# Substitutions in a minibinder against an AP-2 domain protein

The target is a transcription factor AP-2 C-terminal domain-containing protein from Boreoeutheria.

Target sequence: MVRDWVLIISSAVVFSGEAVHLARDFGYICETEFPAKAVSEYLNRQHTDPSDLHSRKNMLLATKQLCKEFTDLLAQDRTPIGNSRPSPILEPGIQSCLTHFSLITHGFGAPAICAALTALQNYLTEALKGMDKMFLNNTTTNRHTSGEGPGSKTGDKEEKHRK

Starting binder: QDPKVIRFQKRAKKFAALIAIDRNMMSTMRQLDAAGGDDPNLKRKLAELDRLFQAVAAIDVNDLTDDDIIEAYREMMRIVNN

Every structure here is predicted, and each binding outcome is computed from those structures rather than measured.

## R11M and Q54S

Binder Arg11 forms salt bridges with target Glu18 and Asp25 and touches His21 and Leu22, while binder Gln54 hydrogen-bonds to target Ser10. When both substitutions are modeled, the complex is destabilized, so the starting binder remains the working design.

The mutant cannot be placed reliably on the target. Methionine has no charge to offer the acids, and serine may be too short to reach its partner.

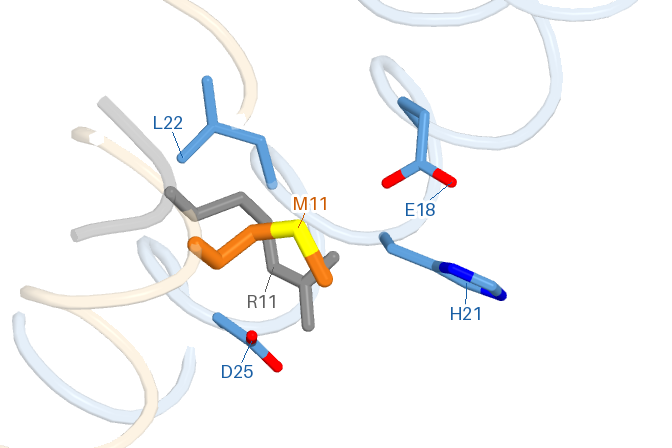
R11M beside target Glu18, His21, Leu22 and Asp25, with the old side chain gray, the new one orange and target residues blue. The close-ups each come from a single predicted structure, whose polar contacts are dashed; only those that persist from model to model count as bonds in the text.

## F15I and F53Y

Binder Phe15 rests against the target's Phe15, Glu18, Ala19 and Leu22, and binder Phe53 against target Ser11, Val14 and Phe15. Against the working design, this mutant likely loses on binding and is dropped.

No dependable binding arrangement emerges. Isoleucine gives up a flat ring and tyrosine adds a polar hydroxyl, either of which could disturb this largely nonpolar patch.

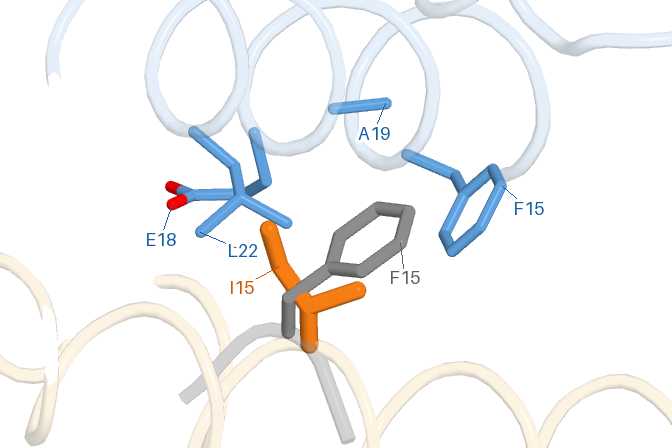
F15I with target Phe15, Glu18, Ala19 and Leu22.

## D2N and D22F

Binder Asp2 lies near the like-charged target Glu33. Binder Asp22 hydrogen-bonds to target Ser11 and touches target Phe15. These substitutions probably leave the binder holding the target more tightly, and the mutant becomes the working design.

Asn2 hydrogen-bonds to target Glu33, and Phe22 covers target Ile8, Ser11 and Ala12. Binder Met25 and Met26 also reach target Ile8, although binder Lys4 and Gln54 lose their hydrogen bonds. Relieving repulsion and replacing a charge with a ring on hydrophobic surface could both help.

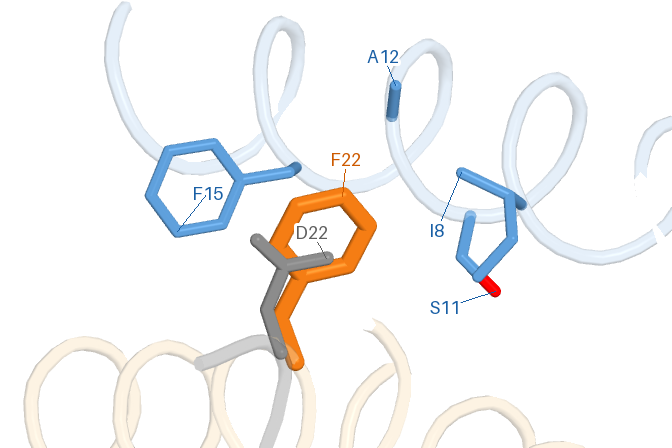
D22F with target Ile8, Ser11, Ala12 and Phe15.

## K14Y and M25I

Binder Lys14 forms a salt bridge with target Glu18, and binder Met25 touches target Ile8 and Ser11. When you put these substitutions into the binder, predicted affinity falls sharply, and neither is kept.

The mutant's placement is uncertain. Tyrosine cannot replace the charge pairing, and branched isoleucine may fit poorly where flexible methionine lay.

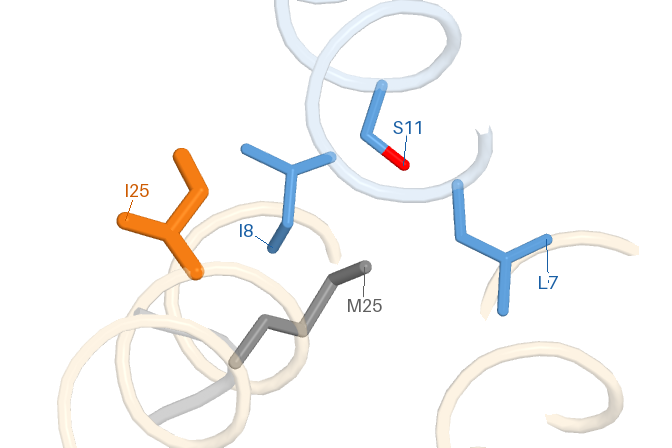
M25I, laid onto the earlier design's pose, with target Leu7, Ile8 and Ser11.

## K4M and F15M

Binder Lys4 leans on target Tyr28, and binder Phe15 occupies the patch running from target Phe15 to Leu22. Predicted affinity after these substitutions is reduced, so the working design stands.

Met4 still touches target Tyr28, but Met15 misses target Leu22. Binder Phe22 and Met25 also trade some contacts for others. Methionine is hydrophobic, but may fill this patch less well than a ring.

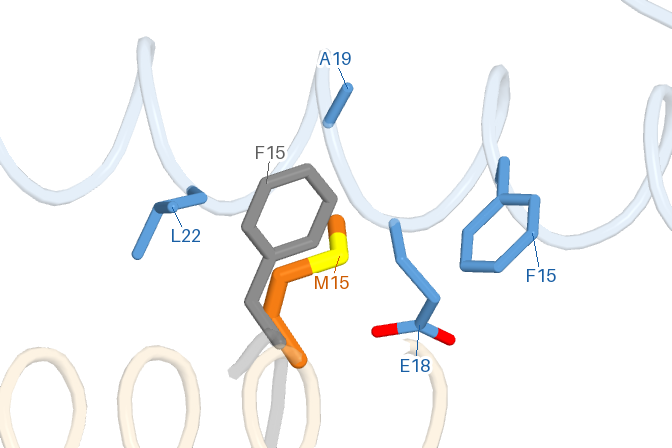
F15M with target Phe15, Glu18, Ala19 and Leu22.

## V5R and L18N

Binder Val5 contacts target Ile29 and Glu33, while binder Leu18 lies along target Glu18. When this pair is modeled, the complex is strongly destabilized, and the mutant is set aside.

There is no trustworthy structure to inspect. Both substitutions replace nonpolar side chains with polar ones, which are plausibly harder to bury.

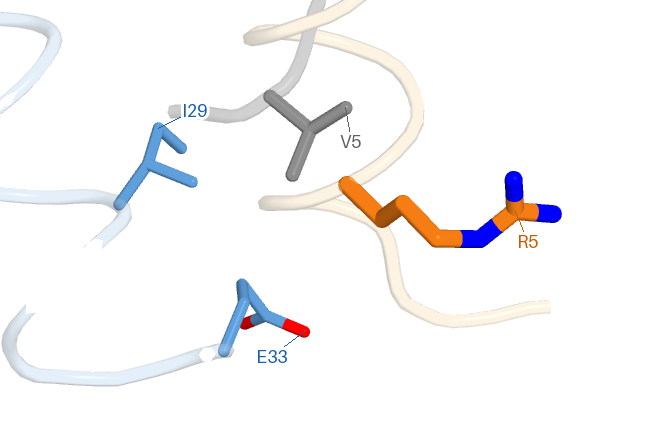
V5R, laid onto the earlier design's pose, with target Ile29 and Glu33.

## F8V and L18Y

Binder Phe8 spans target Leu22, Asp25, Phe26 and Ile29, and binder Leu18 borders target Glu18. Against the working design, this mutant likely loses heavily on binding and is discarded.

The prediction finds no convincing fit. Valine may leave a hollow where the ring sat, while tyrosine may crowd leucine's space.

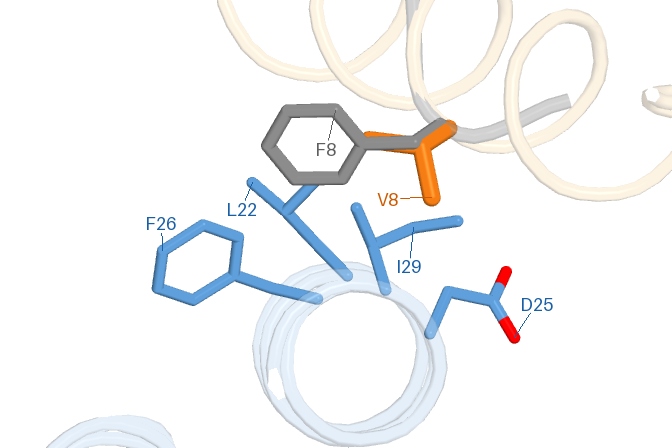
F8V with target Leu22, Asp25, Phe26 and Ile29.

## D50N and Q54H

On the binder's second helix, Asp50 touches target Leu7 and now hydrogen-bonds to Ser11, while Gln54 only grazes target Ser10, Ser11 and Val14. The pair probably tightens binding, and both substitutions join the working design.

Asn50 keeps the same contacts without the charge. His54 hydrogen-bonds to both target serines and rests on Val14, and binder Met26 reaches target Trp5. Histidine's ring offers polar atoms and a flat face, which seems to suit this mixed surface, though its effect cannot be separated from that of D50N.

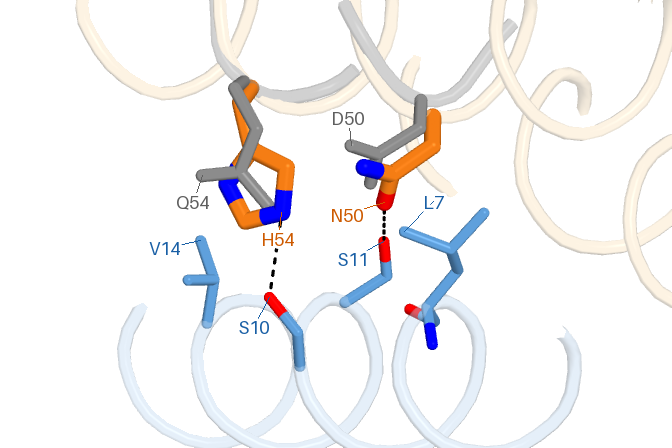
Q54H and D50N with target Leu7, Ser10, Ser11 and Val14.

## R7E and F15Y

Binder Arg7 forms a salt bridge with target Asp25, and binder Phe15 sits on its patch around target Ala19. When you make these substitutions, predicted affinity drops steeply, so the working design is retained.

Glu7 puts a negative charge beside target Asp25, while Tyr15 keeps phenylalanine's contacts. Turning attraction into repulsion is the more evident explanation, but the added hydroxyl may also carry a cost.

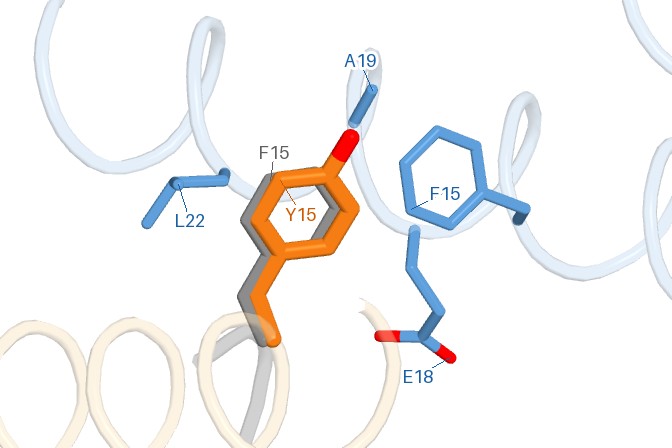
F15Y with target Phe15, Glu18, Ala19 and Leu22.

## L18K and D33I

Binder Leu18 adjoins target Glu18, and binder Asp33 touches target Met1. Predicted affinity after these substitutions is greatly reduced, and the mutant is dropped.

Its position on the target is unresolved. Lysine beside glutamate looks attractive, but asparagine, tyrosine and lysine at binder position 18 have all accompanied large losses. Leucine's shape and nonpolar character may matter, although each mutant carries another substitution.

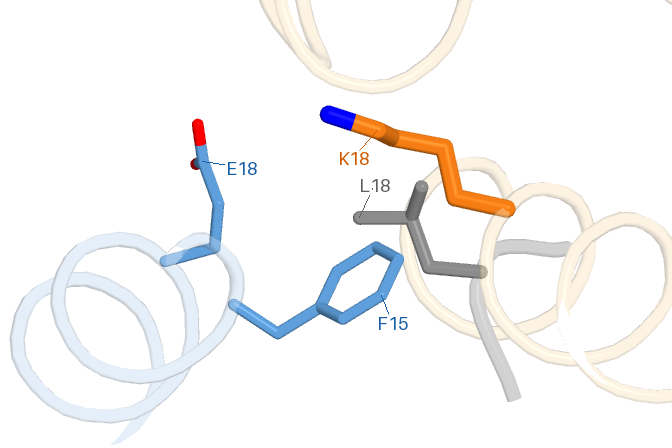
L18K with target Phe15 and Glu18.

## K14N and M29D

Binder Lys14 pairs with target Glu18, while binder Met29 contacts target Met1, Asp4, Trp5 and Ile8. When these substitutions are modeled, the complex is destabilized, and neither is carried forward.

Asn14 makes no lasting target contact, and Asp29 sits near the like-charged target Asp4. Binder Phe22, Met26 and Leu46 also lose hydrophobic contacts. The missing salt bridge and new repulsion may both contribute.

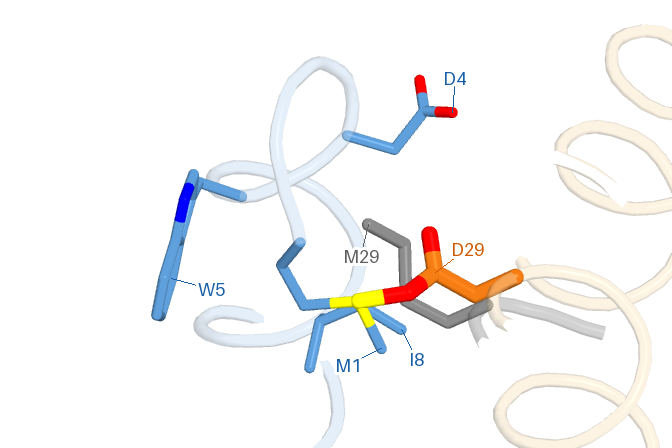
M29D with target Met1, Asp4, Trp5 and Ile8.

## I19T and M29Q

Binder Ile19 touches target Phe15, and binder Met29 lies against the target's N-terminal stretch. Against the working design, this mutant likely wins on binding and takes its place.

Thr19 still touches target Phe15, and Gln29 retains target Trp5 and Ile8. Binder Asp33 leaves target Met1 to hydrogen-bond with Trp5, and binder Met25 gains target Leu7. Unlike aspartate, glutamine offers length without a charge to repel target Asp4. Other contacts disappear, however, so the source of the gain is unclear.

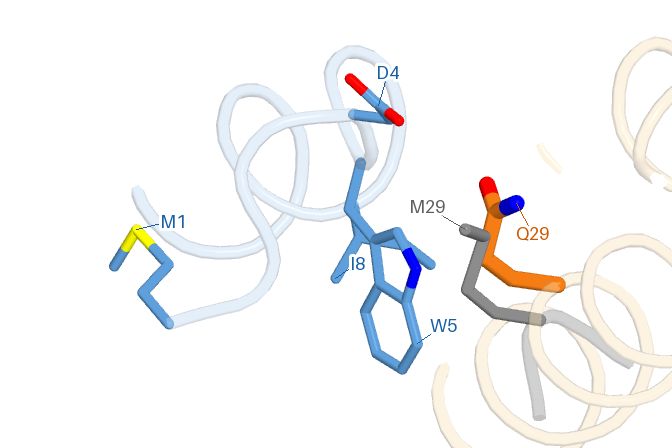
M29Q with target Met1, Asp4, Trp5 and Ile8.

## N2D and M76K

Binder Asn2 hydrogen-bonds to target Glu33, while Met76, on the binder's third helix, has no persistent target contact. These substitutions probably leave binding about as tight, and the working design stays.

Asp2 again faces a like charge, and Lys76 remains out of contact. The repulsion seems cheap in this loop, suggesting that D22F supplied more of the earlier gain than D2N.

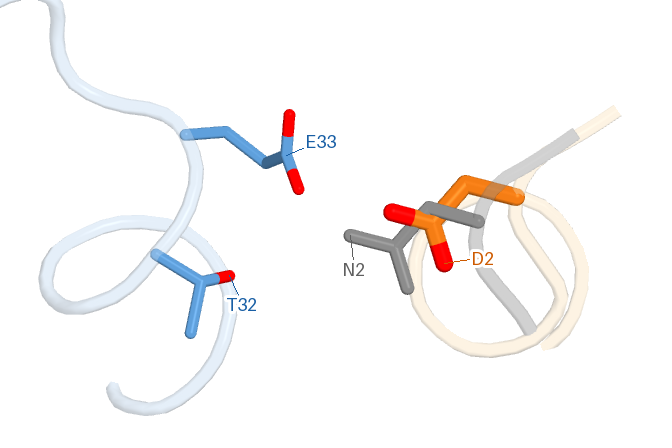
N2D with target Thr32 and Glu33.

## R7L and F8P

Binder Arg7 pairs with target Asp25, beside binder Phe8 and its broad hydrophobic contact. When you introduce both substitutions, predicted affinity falls sharply, and they are discarded.

Leu7 merely brushes target Asp25, and Pro8 no longer reaches target Leu22 or Phe26. Proline also lacks the backbone amide hydrogen that a helix needs, so distortion may compound the lost charge and ring.

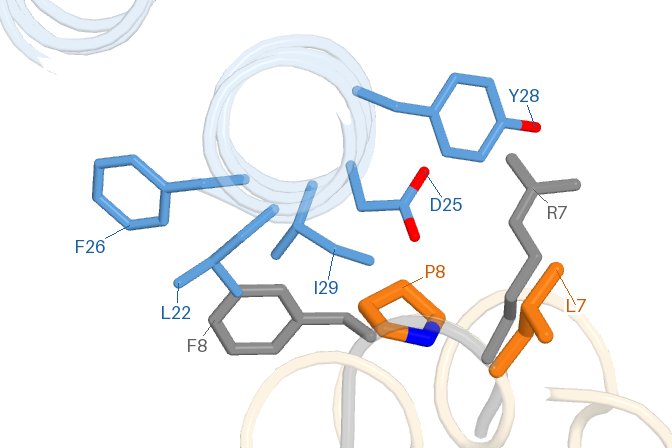
F8P and R7L with target Leu22, Asp25, Phe26, Tyr28 and Ile29.

## F8V and F15Y

Binder Phe8 and Phe15 cover neighboring patches, both touching target Leu22. Predicted affinity after these substitutions is reduced, leaving the working design in place.

Val8 falls short of target Leu22, and binder Lys4 leaves target Tyr28, while Tyr15 again preserves its contacts. Reduced hydrophobic coverage is a plausible cause, and the hydroxyl's share remains unknown.

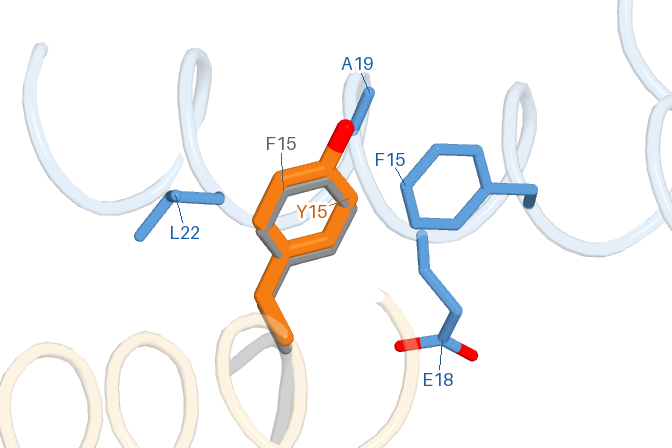
F15Y with target Phe15, Glu18, Ala19 and Leu22.

## F22Y and D33F

Binder Phe22 covers target Ile8, Ser11 and Ala12, and binder Asp33 hydrogen-bonds to target Trp5. When this pair is modeled, the complex is essentially unaffected, and the working design is kept.

Tyr22 retains target Ser11 and Ala12 but loses Ile8, and Phe33 only skims target Met1. Binder Leu32 and Leu46 gain contact with target Asp4. Either ring appears acceptable at binder position 22, and the hydrogen bond from position 33 seems dispensable.

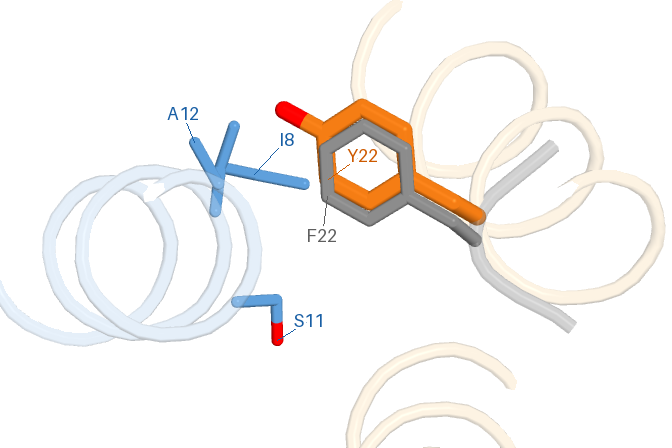
F22Y with target Ile8, Ser11 and Ala12.

## The final design

The best design overall carries D2N, I19T, D22F, M29Q, D50N and Q54H. It is predicted to bind far better than the starting binder, with a confidently modeled interface.

Final binder: QNPKVIRFQKRAKKFAALTAIFRNMMSTQRQLDAAGGDDPNLKRKLAELNRLFHAVAAIDVNDLTDDDIIEAYREMMRIVNN

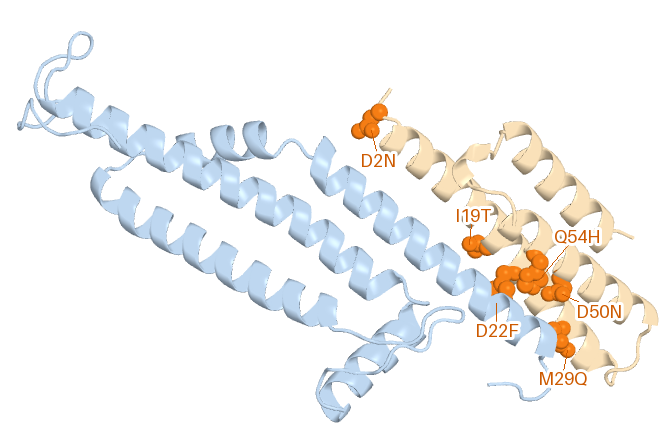
The whole final complex, with the target pale blue, the binder pale orange and side chains that differ from the start as orange spheres.

## What this target wants from a binder

The predictions favor a long helix laying hydrophobic side chains along the target from Ile8 to Ile29. On the binder, that means phenylalanine at 8 and 15, an aromatic ring at 22, and retention of Val5, Leu18 and Met25, supported by Phe53 from the second helix. Alongside this strip, they favor positive charges at binder positions 7, 11 and 14, facing target Glu18 and Asp25.

Around target Ser10 and Ser11, the models prefer neutral hydrogen-bonding side chains, Asn50 and His54 on the binder. Binder Gln29 suits target Trp5 and Ile8, and Thr19 is accommodated against target Phe15. Binder positions 2, 33 and 76 appear more forgiving.

The predictions disfavor acids facing target Asp25 or Asp4, loss of the salt bridges, replacement of Phe8, Phe15 or Leu18, and proline within the binding helix. Because every mutant changes two positions, these preferences are inferences from paired substitutions.